Researcher: The target is the tyrosine-protein phosphatase domain of human dual specificity protein phosphatase 2: GPVEILPYLFLGSCSHSSDLQGLQACGITAVLNVSASCPNHFEGLFRYKSIPVEDNQMVEISAWFQEAIGFIDWVKNSGGRVLVHCQAGISRSATICLAYLMQSRRVRLDEAFDFVKQRRGVISPNFSFMGQLLQFETQVLC

The starting minibinder is: HDYEAMSLEELEELLAELKQELIDLPRVLAIWRRYRESPEDIRQVKDRYREVQVMKKEVEEEIAAR

Here is the predicted structure of the unmutated complex.
Amino acid sequence: GPVEILPYLFLGSCSHSSDLQGLQACGITAVLNVSASCPNHFEGLFRYKSIPVEDNQMVEISAWFQEAIGFIDWVKNSGGRVLVHCQAGISRSATICLAYLMQSRRVRLDEAFDFVKQRRGVISPNFSFMGQLLQFETQVLC
Amino acid sequence: HDYEAMSLEELEELLAELKQELIDLPRVLAIWRRYRESPEDIRQVKDRYREVQVMKKEVEEEIAAR
């Protein structure tokens, strides 16, 4: 099933997002879909936001960070739980979770990465996304 | 690499970006060496670092020529 990063924040794949029983077992109330290709399977049952990006070096995923963070915070403040997912739950959705942790906990990328990696060992943002996270670190911690 | 076509302002902005990338890439490398086992991923970071060093030198030479 999806991996709990924080009590209200879960990280997963497109497969997790298509598993209604799994989402309900985790108490998911909202889904942040960080992909261009994975559908929003249960519109009407969960609150959805889509960030339609591909997992490649040309994508400026950081342009979406504040919108993603705002959605996650909105879900948290509403007492809900959000699944953040992409296709594989390795690069795009991990990048969003890392950005969220860095801003919300005011920690450096190194610490955020350790935290998420310990919970979902397969995370591996692409090279460009790692660079964008370091640029974001400067913006949020300075 | 047509730095001659760029304005001085554009060159200075590029130089600042290249300098920041040289600061950032060792941190990416350190994280990836800790958690990634793929030689290709490590090579990609090292190759980019070398590329940025060359670009930085070329941009600095163009600025000095103005």

Modeller: Every structure and effect on binding here comes from computation, not experiment.

Researcher: Is the W32Y, R36K candidate predicted to bind worse than the starting design?

Modeller: No, they're comparable, so the start remains our baseline. Binder Tyr32 gains a hydrogen bond to the backbone of target Pro125, while Lys36 loses the arginine's bonds to target Ser124 and Pro125. The two may cancel.

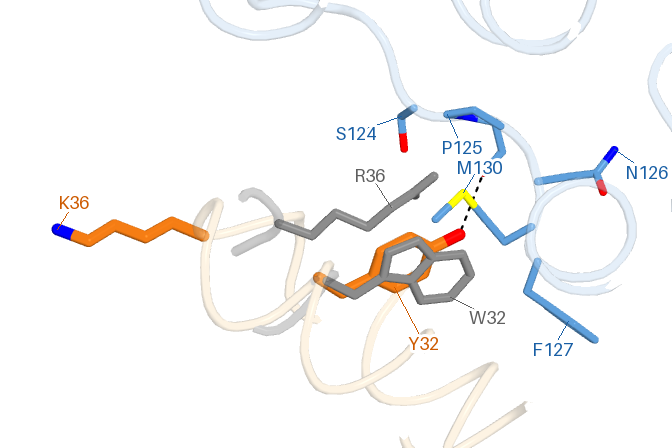
W32Y and R36K near target Ser124, Pro125 and Met130, with old side chains gray, new ones orange and target residues blue. The close-ups each come from a single predicted structure, whose polar contacts are dashed; the text counts only contacts that most of the models share.

Researcher: Is predicted binding enhanced by R34K, Y35F and E37Q?

Modeller: Yes, slightly, and this becomes the baseline. Binder Gln37 hydrogen-bonds to target Lys117, where the glutamate had no lasting partner. Positions 34 and 35 give up a salt bridge and a hydrogen bond to target Asp114, but the Phe35 ring still lies against target Phe113.

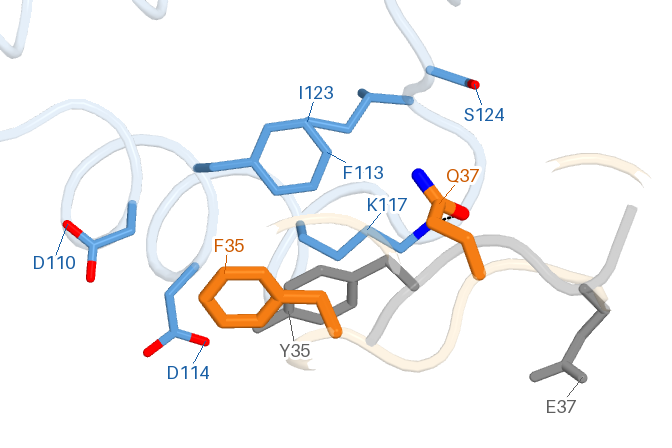
Y35F and E37Q near target Phe113, Asp114 and Lys117.

Researcher: What is the expected affinity change for R27L with I31Y?

Modeller: A large decrease, with no reliable bound structure. In the baseline, binder Arg27 pairs with target Glu137, and Ile31 sits among target Leu109, Phe113 and Met130. Losing the salt bridge or disturbing that hydrophobic patch could be responsible.

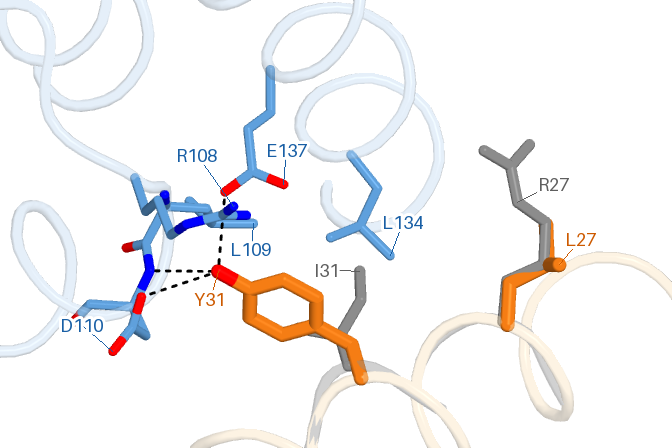
I31Y and R27L near target Leu109, Leu134 and Glu137, with the old binder overlaid on the new pose.

Researcher: Do D24M and R27T reduce the modelled affinity?

Modeller: No, it stays level, and neither is kept. Binder Thr27 loses the salt bridge to target Glu137, while Met24 adds contact with target Gln135, perhaps compensating.

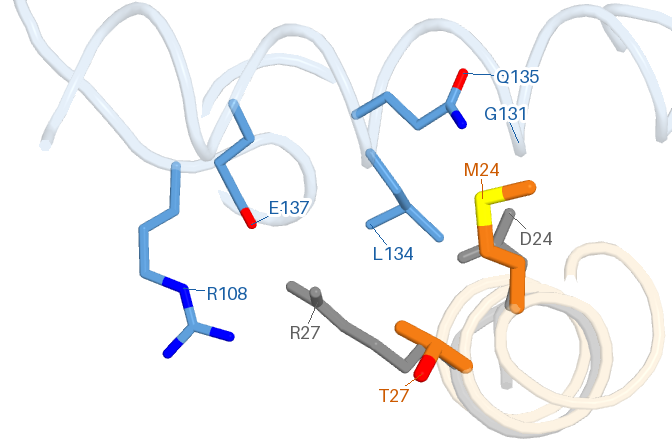
D24M and R27T near target Leu134, Gln135 and Glu137.

Researcher: Quick question: do Q20H and D24L improve predicted binding?

Modeller: No, it's about the same. Binder His20 adds a hydrogen bond to target Gln135, and Leu24 rests against target Leu134 and Gln135, but some packing on target Phe113 is lost elsewhere.

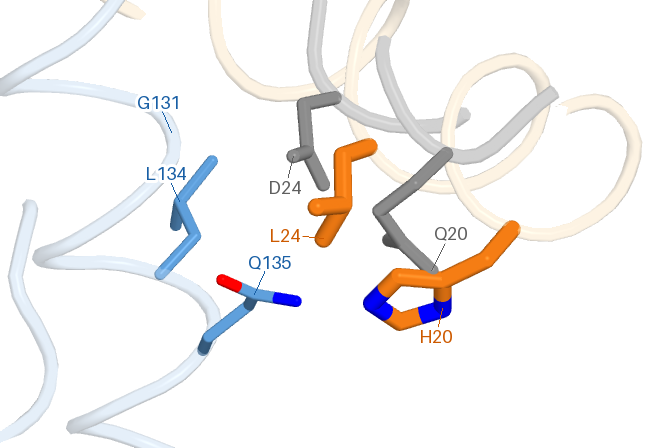
D24L and Q20H near target Gly131, Leu134 and Gln135.

Researcher: Is the W32M, Q44V candidate expected to bind worse than the baseline?

Modeller: No, they're similar. Binder Met32 loses the tryptophan's contacts with target Phe113 and Met130, while Val44 still meets target Phe127. The tryptophan may contribute little here.

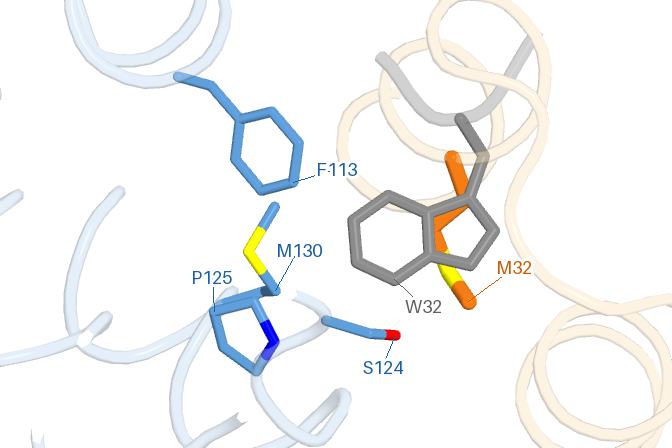
W32M near target Phe113, Pro125 and Met130.

Researcher: Is modelled binding enhanced by E13T with W32Y?

Modeller: Yes, greatly, and both carry forward. Binder Tyr32, on the first helix, hydrogen-bonds to the target backbone at Pro125 and Phe127 and packs against Phe127 and Met130. Binder Gln37 and Asp41 also gain bonds to target Ser124. Thr13 makes no lasting contact, so the likelier cause is tyrosine, whose ring and hydroxyl suit a hydrophobic patch bordered by exposed backbone.

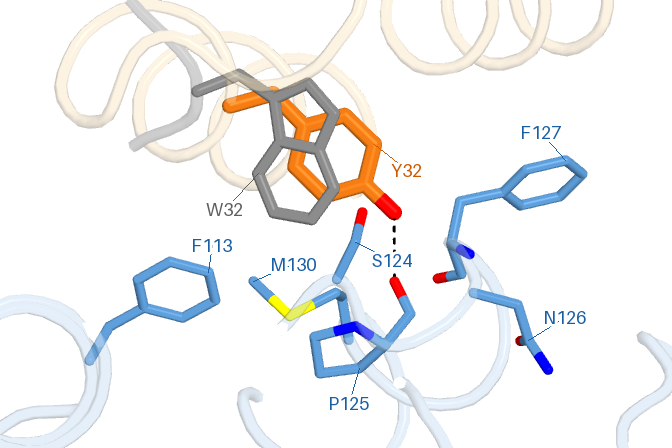
W32Y near target Pro125, Phe127 and Met130.

Researcher: What affinity change is expected from E4K, E12R and Y32W?

Modeller: A large drop. Binder Trp32 still touches target Phe127 and Met130 but lacks the backbone bonds. Positions 4 and 12 stay off the interface, which points to the tryptophan, though their charge reversals could matter too.

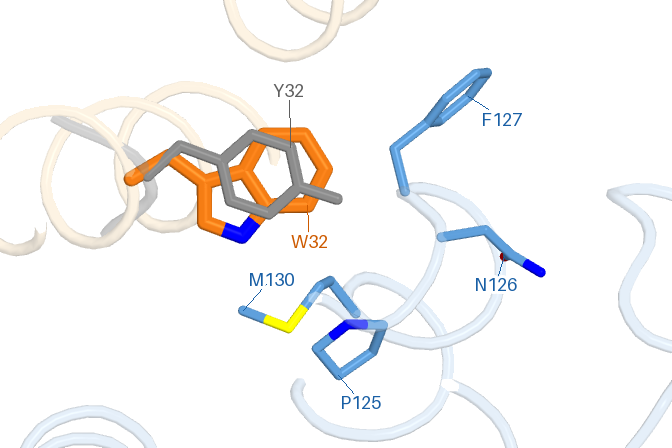
Y32W near target Pro125, Asn126, Phe127 and Met130.

Researcher: Do F35R and Q44I reduce predicted affinity?

Modeller: Yes, sharply, and the binder can't be placed with confidence. Its Phe35 covered target Phe113, and Gln44 met target Phe127. A charged side chain may be a poor substitute for that ring, but neither mutation is isolated.

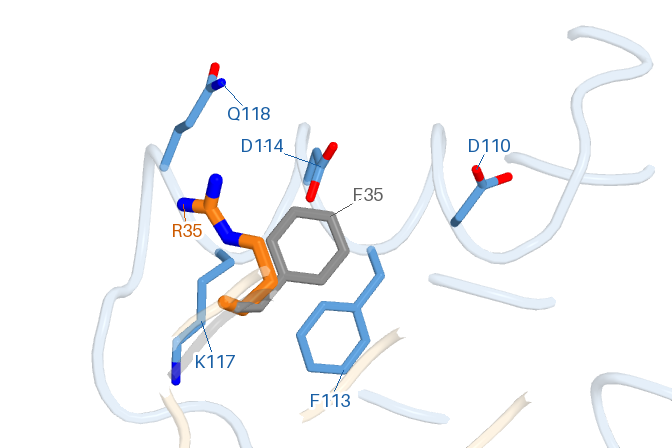
F35R near target Phe113, Asp114 and Lys117.

Researcher: Do E17K, F35L and Q53K make computed binding better?

Modeller: No, it's probably worse. Binder Leu35 keeps target Phe113 and Asp114 but loses Asp110, so the smaller side chain may cover this helix less well. Binder Lys17 only grazes target Met58, and Lys53 has no stable partner.

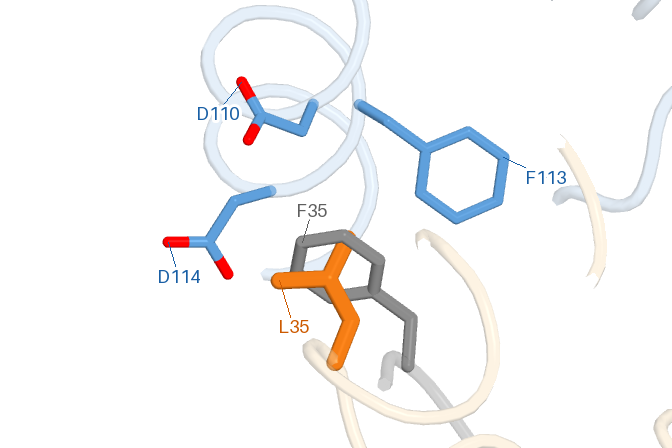
F35L near target Asp110, Phe113 and Asp114.

Researcher: Is the D24I, I31W, F35N candidate predicted to be a worse binder?

Modeller: No, it's comparable, and the baseline stands. Binder Asn35 gives up the ring's packing, while Trp31 reaches target Leu134, and both hydrogen-bond to target Asp110. Binder Ile24 loses a hydrogen bond to target Gln135. The larger residue at 31 may offset the losses.

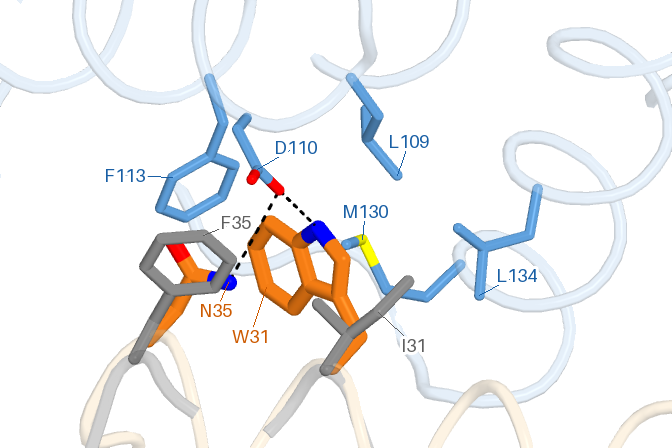
I31W and F35N near target Asp110, Phe113 and Leu134, with the old binder overlaid on the new pose.

Researcher: Is predicted binding enhanced by Y32F, F35N and Q37M?

Modeller: No, diminished. Binder Phe32 loses the backbone bonds, and Met37 loses hydrogen bonds to target Lys117, Ile123 and Ser124. Binder Asn35 bonds to the backbone of target Asp114, apparently too little to compensate.

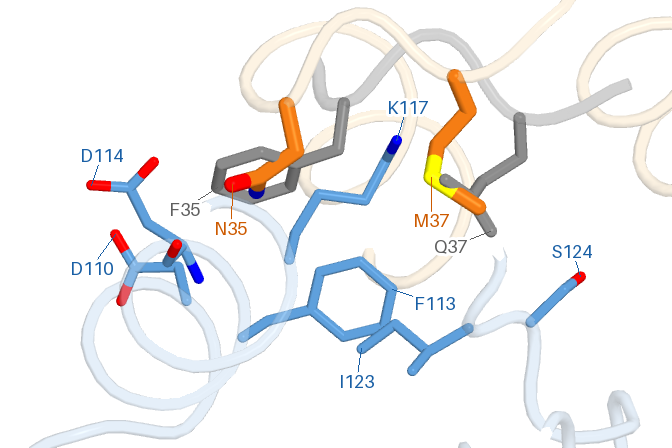
Q37M and F35N near target Asp114, Lys117 and Ser124.

Researcher: What is the expected affinity change for R33E with Q53K?

Modeller: An increase, making this the baseline. Neither binder position touches the target consistently before or after, so the contacts don't explain the gain.

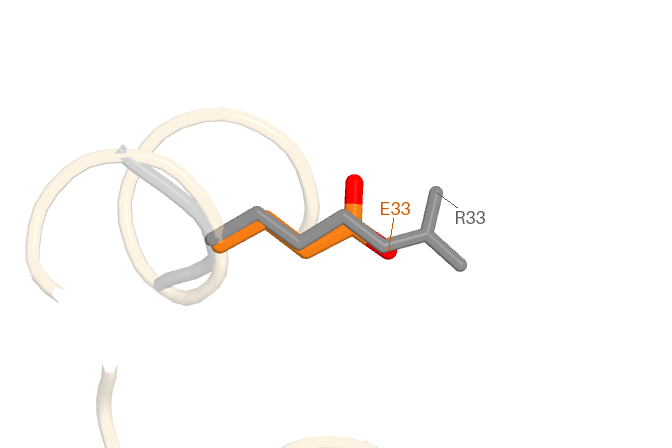
R33E, with no target residue close enough to draw.

Researcher: Do D24N and D41A lower the computed affinity?

Modeller: No, it's essentially unchanged, and neither is adopted. The binder's aspartates bonded to target Gln135 and Ser124 respectively, which their replacements only brush. Those bonds seem dispensable, though a new one from binder Gln20 to target Gln135 may help.

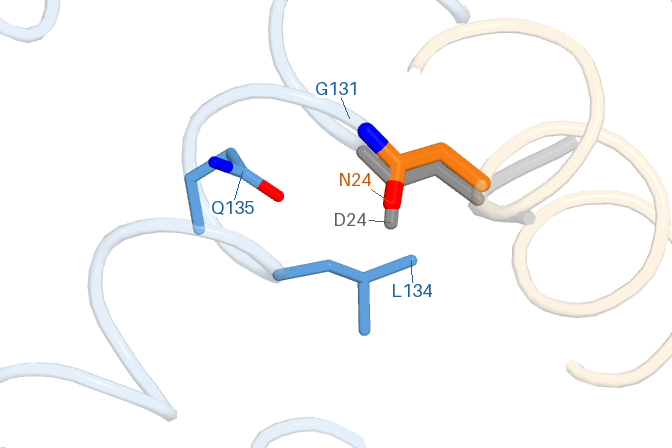
D24N near target Gly131, Leu134 and Gln135.

Researcher: Do Y32F and E40R improve modelled binding?

Modeller: No, it stays about the same. Binder Phe32 keeps target Met130 but loses the backbone bonds, and Arg40 finds no lasting partner. Unless Arg40 compensates indirectly, the hydroxyl isn't essential, and ring size may be part of tyrosine's advantage over tryptophan.

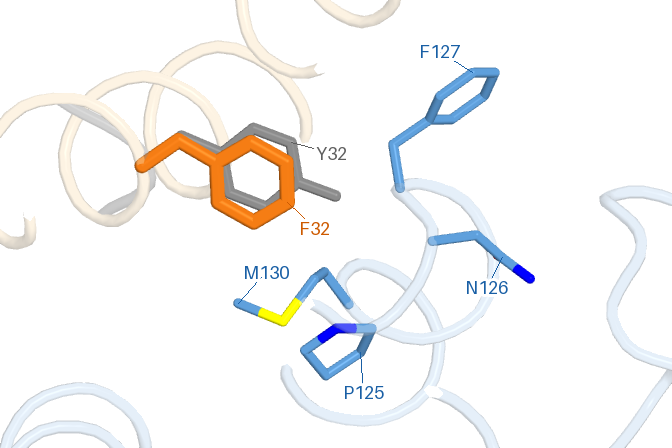
Y32F near target Pro125, Phe127 and Met130.

Researcher: Is the F35Q, R36K candidate expected to bind worse than the baseline?

Modeller: Yes, worse. Binder Gln35 keeps the same neighbours and adds a hydrogen bond to target Asp114, but binder Val28 and Tyr32 lose hold of target Phe127. Position 36 has no stable contact either way, so the missing ring is the likelier cause.

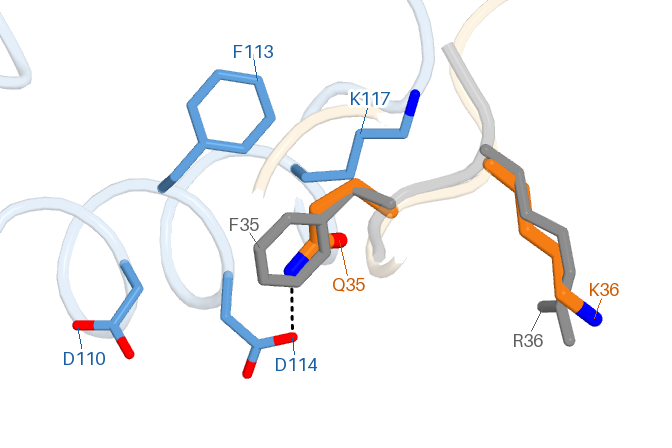
F35Q and R36K near target Phe113, Asp114 and Lys117.

Researcher: Is computed binding enhanced by I31H with V45Y?

Modeller: No, it's greatly diminished, leaving no trustworthy pose. Binder Ile31 occupied the hydrophobic patch, and Val45, on the second helix, touched target Phe127. Histidine may be too polar, or tyrosine too bulky.

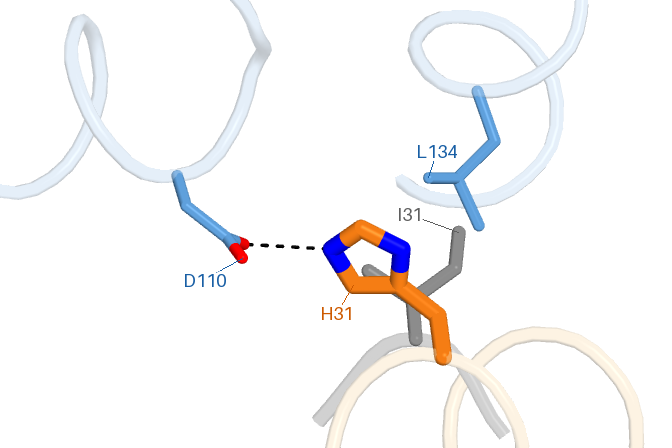
I31H near target Asp110 and Leu134, with the old binder overlaid on the new pose.

Researcher: What affinity change is predicted for Y32F, Q37M and Q44E?

Modeller: A decrease. Binder Glu44 still meets target Phe127, but Phe32 and Met37 again shed their predecessors' hydrogen bonds. Since Y32F is tolerated alongside E40R, suspicion falls on losing Gln37, alone or together with the hydroxyl.

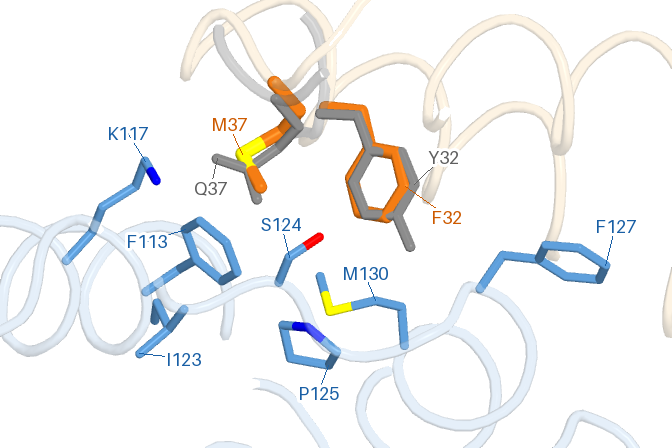
Q37M and Y32F near target Lys117, Ser124 and Pro125.

Researcher: Do L25M, R27L and V28Y reduce expected affinity?

Modeller: Yes, severely, and the binding position becomes uncertain. Binder Val28 fitted against target Phe127 and Met130, where tyrosine may not have room. Binder Arg27's salt bridge is also removed, while Leu25 was only marginally involved.

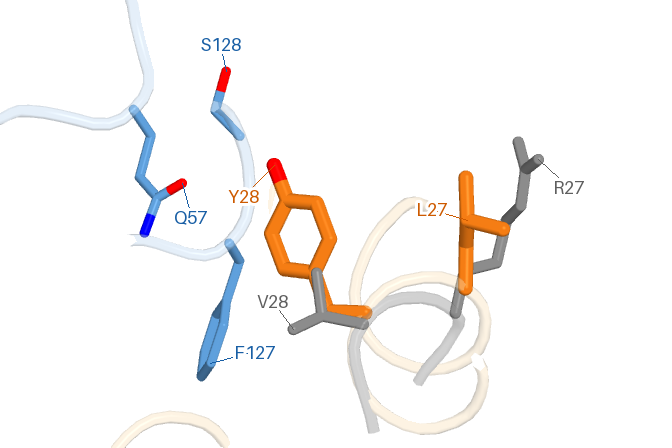
V28Y and R27L near target Gln57, Phe127 and Ser128, with the old binder overlaid on the new pose.

Researcher: Which design comes out best?

Modeller: The one carrying E13T, W32Y, R33E, R34K, Y35F, E37Q and Q53K, predicted to bind far better than the start: HDYEAMSLEELETLLAELKQELIDLPRVLAIYEKFRQSPEDIRQVKDRYREVKVMKKEVEEEIAAR

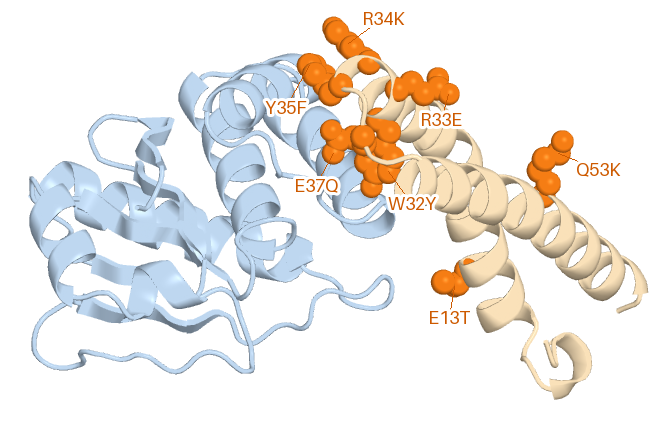
The final complex, with the target pale blue, the binder pale orange and the mutated side chains as orange spheres.

Researcher: What does this target want from a binder?

Modeller: The predictions favor a hydrophobic helix face against target Leu109, Phe113, Phe127 and Met130. On the binder, that means a compact Val28, a hydrophobic residue at 31, a single aromatic ring at 32, where tyrosine also reaches the target backbone, and phenylalanine at 35. Asparagine at 35 breaks even only in the candidate with Ile24 and Trp31.

Around that core, they favor binder Gln37 hydrogen-bonding to target Lys117 and the Ser124 loop, with binder Gln44, Val45 and Arg48 resting on target Phe127. Binder positions 20 and 24 tolerate change. The things to avoid appear to be bulk at 28 or 45, histidine or tyrosine at 31, arginine or glutamine at 35, leucine at 27 and methionine at 37, though each warning comes from mutations made in combination.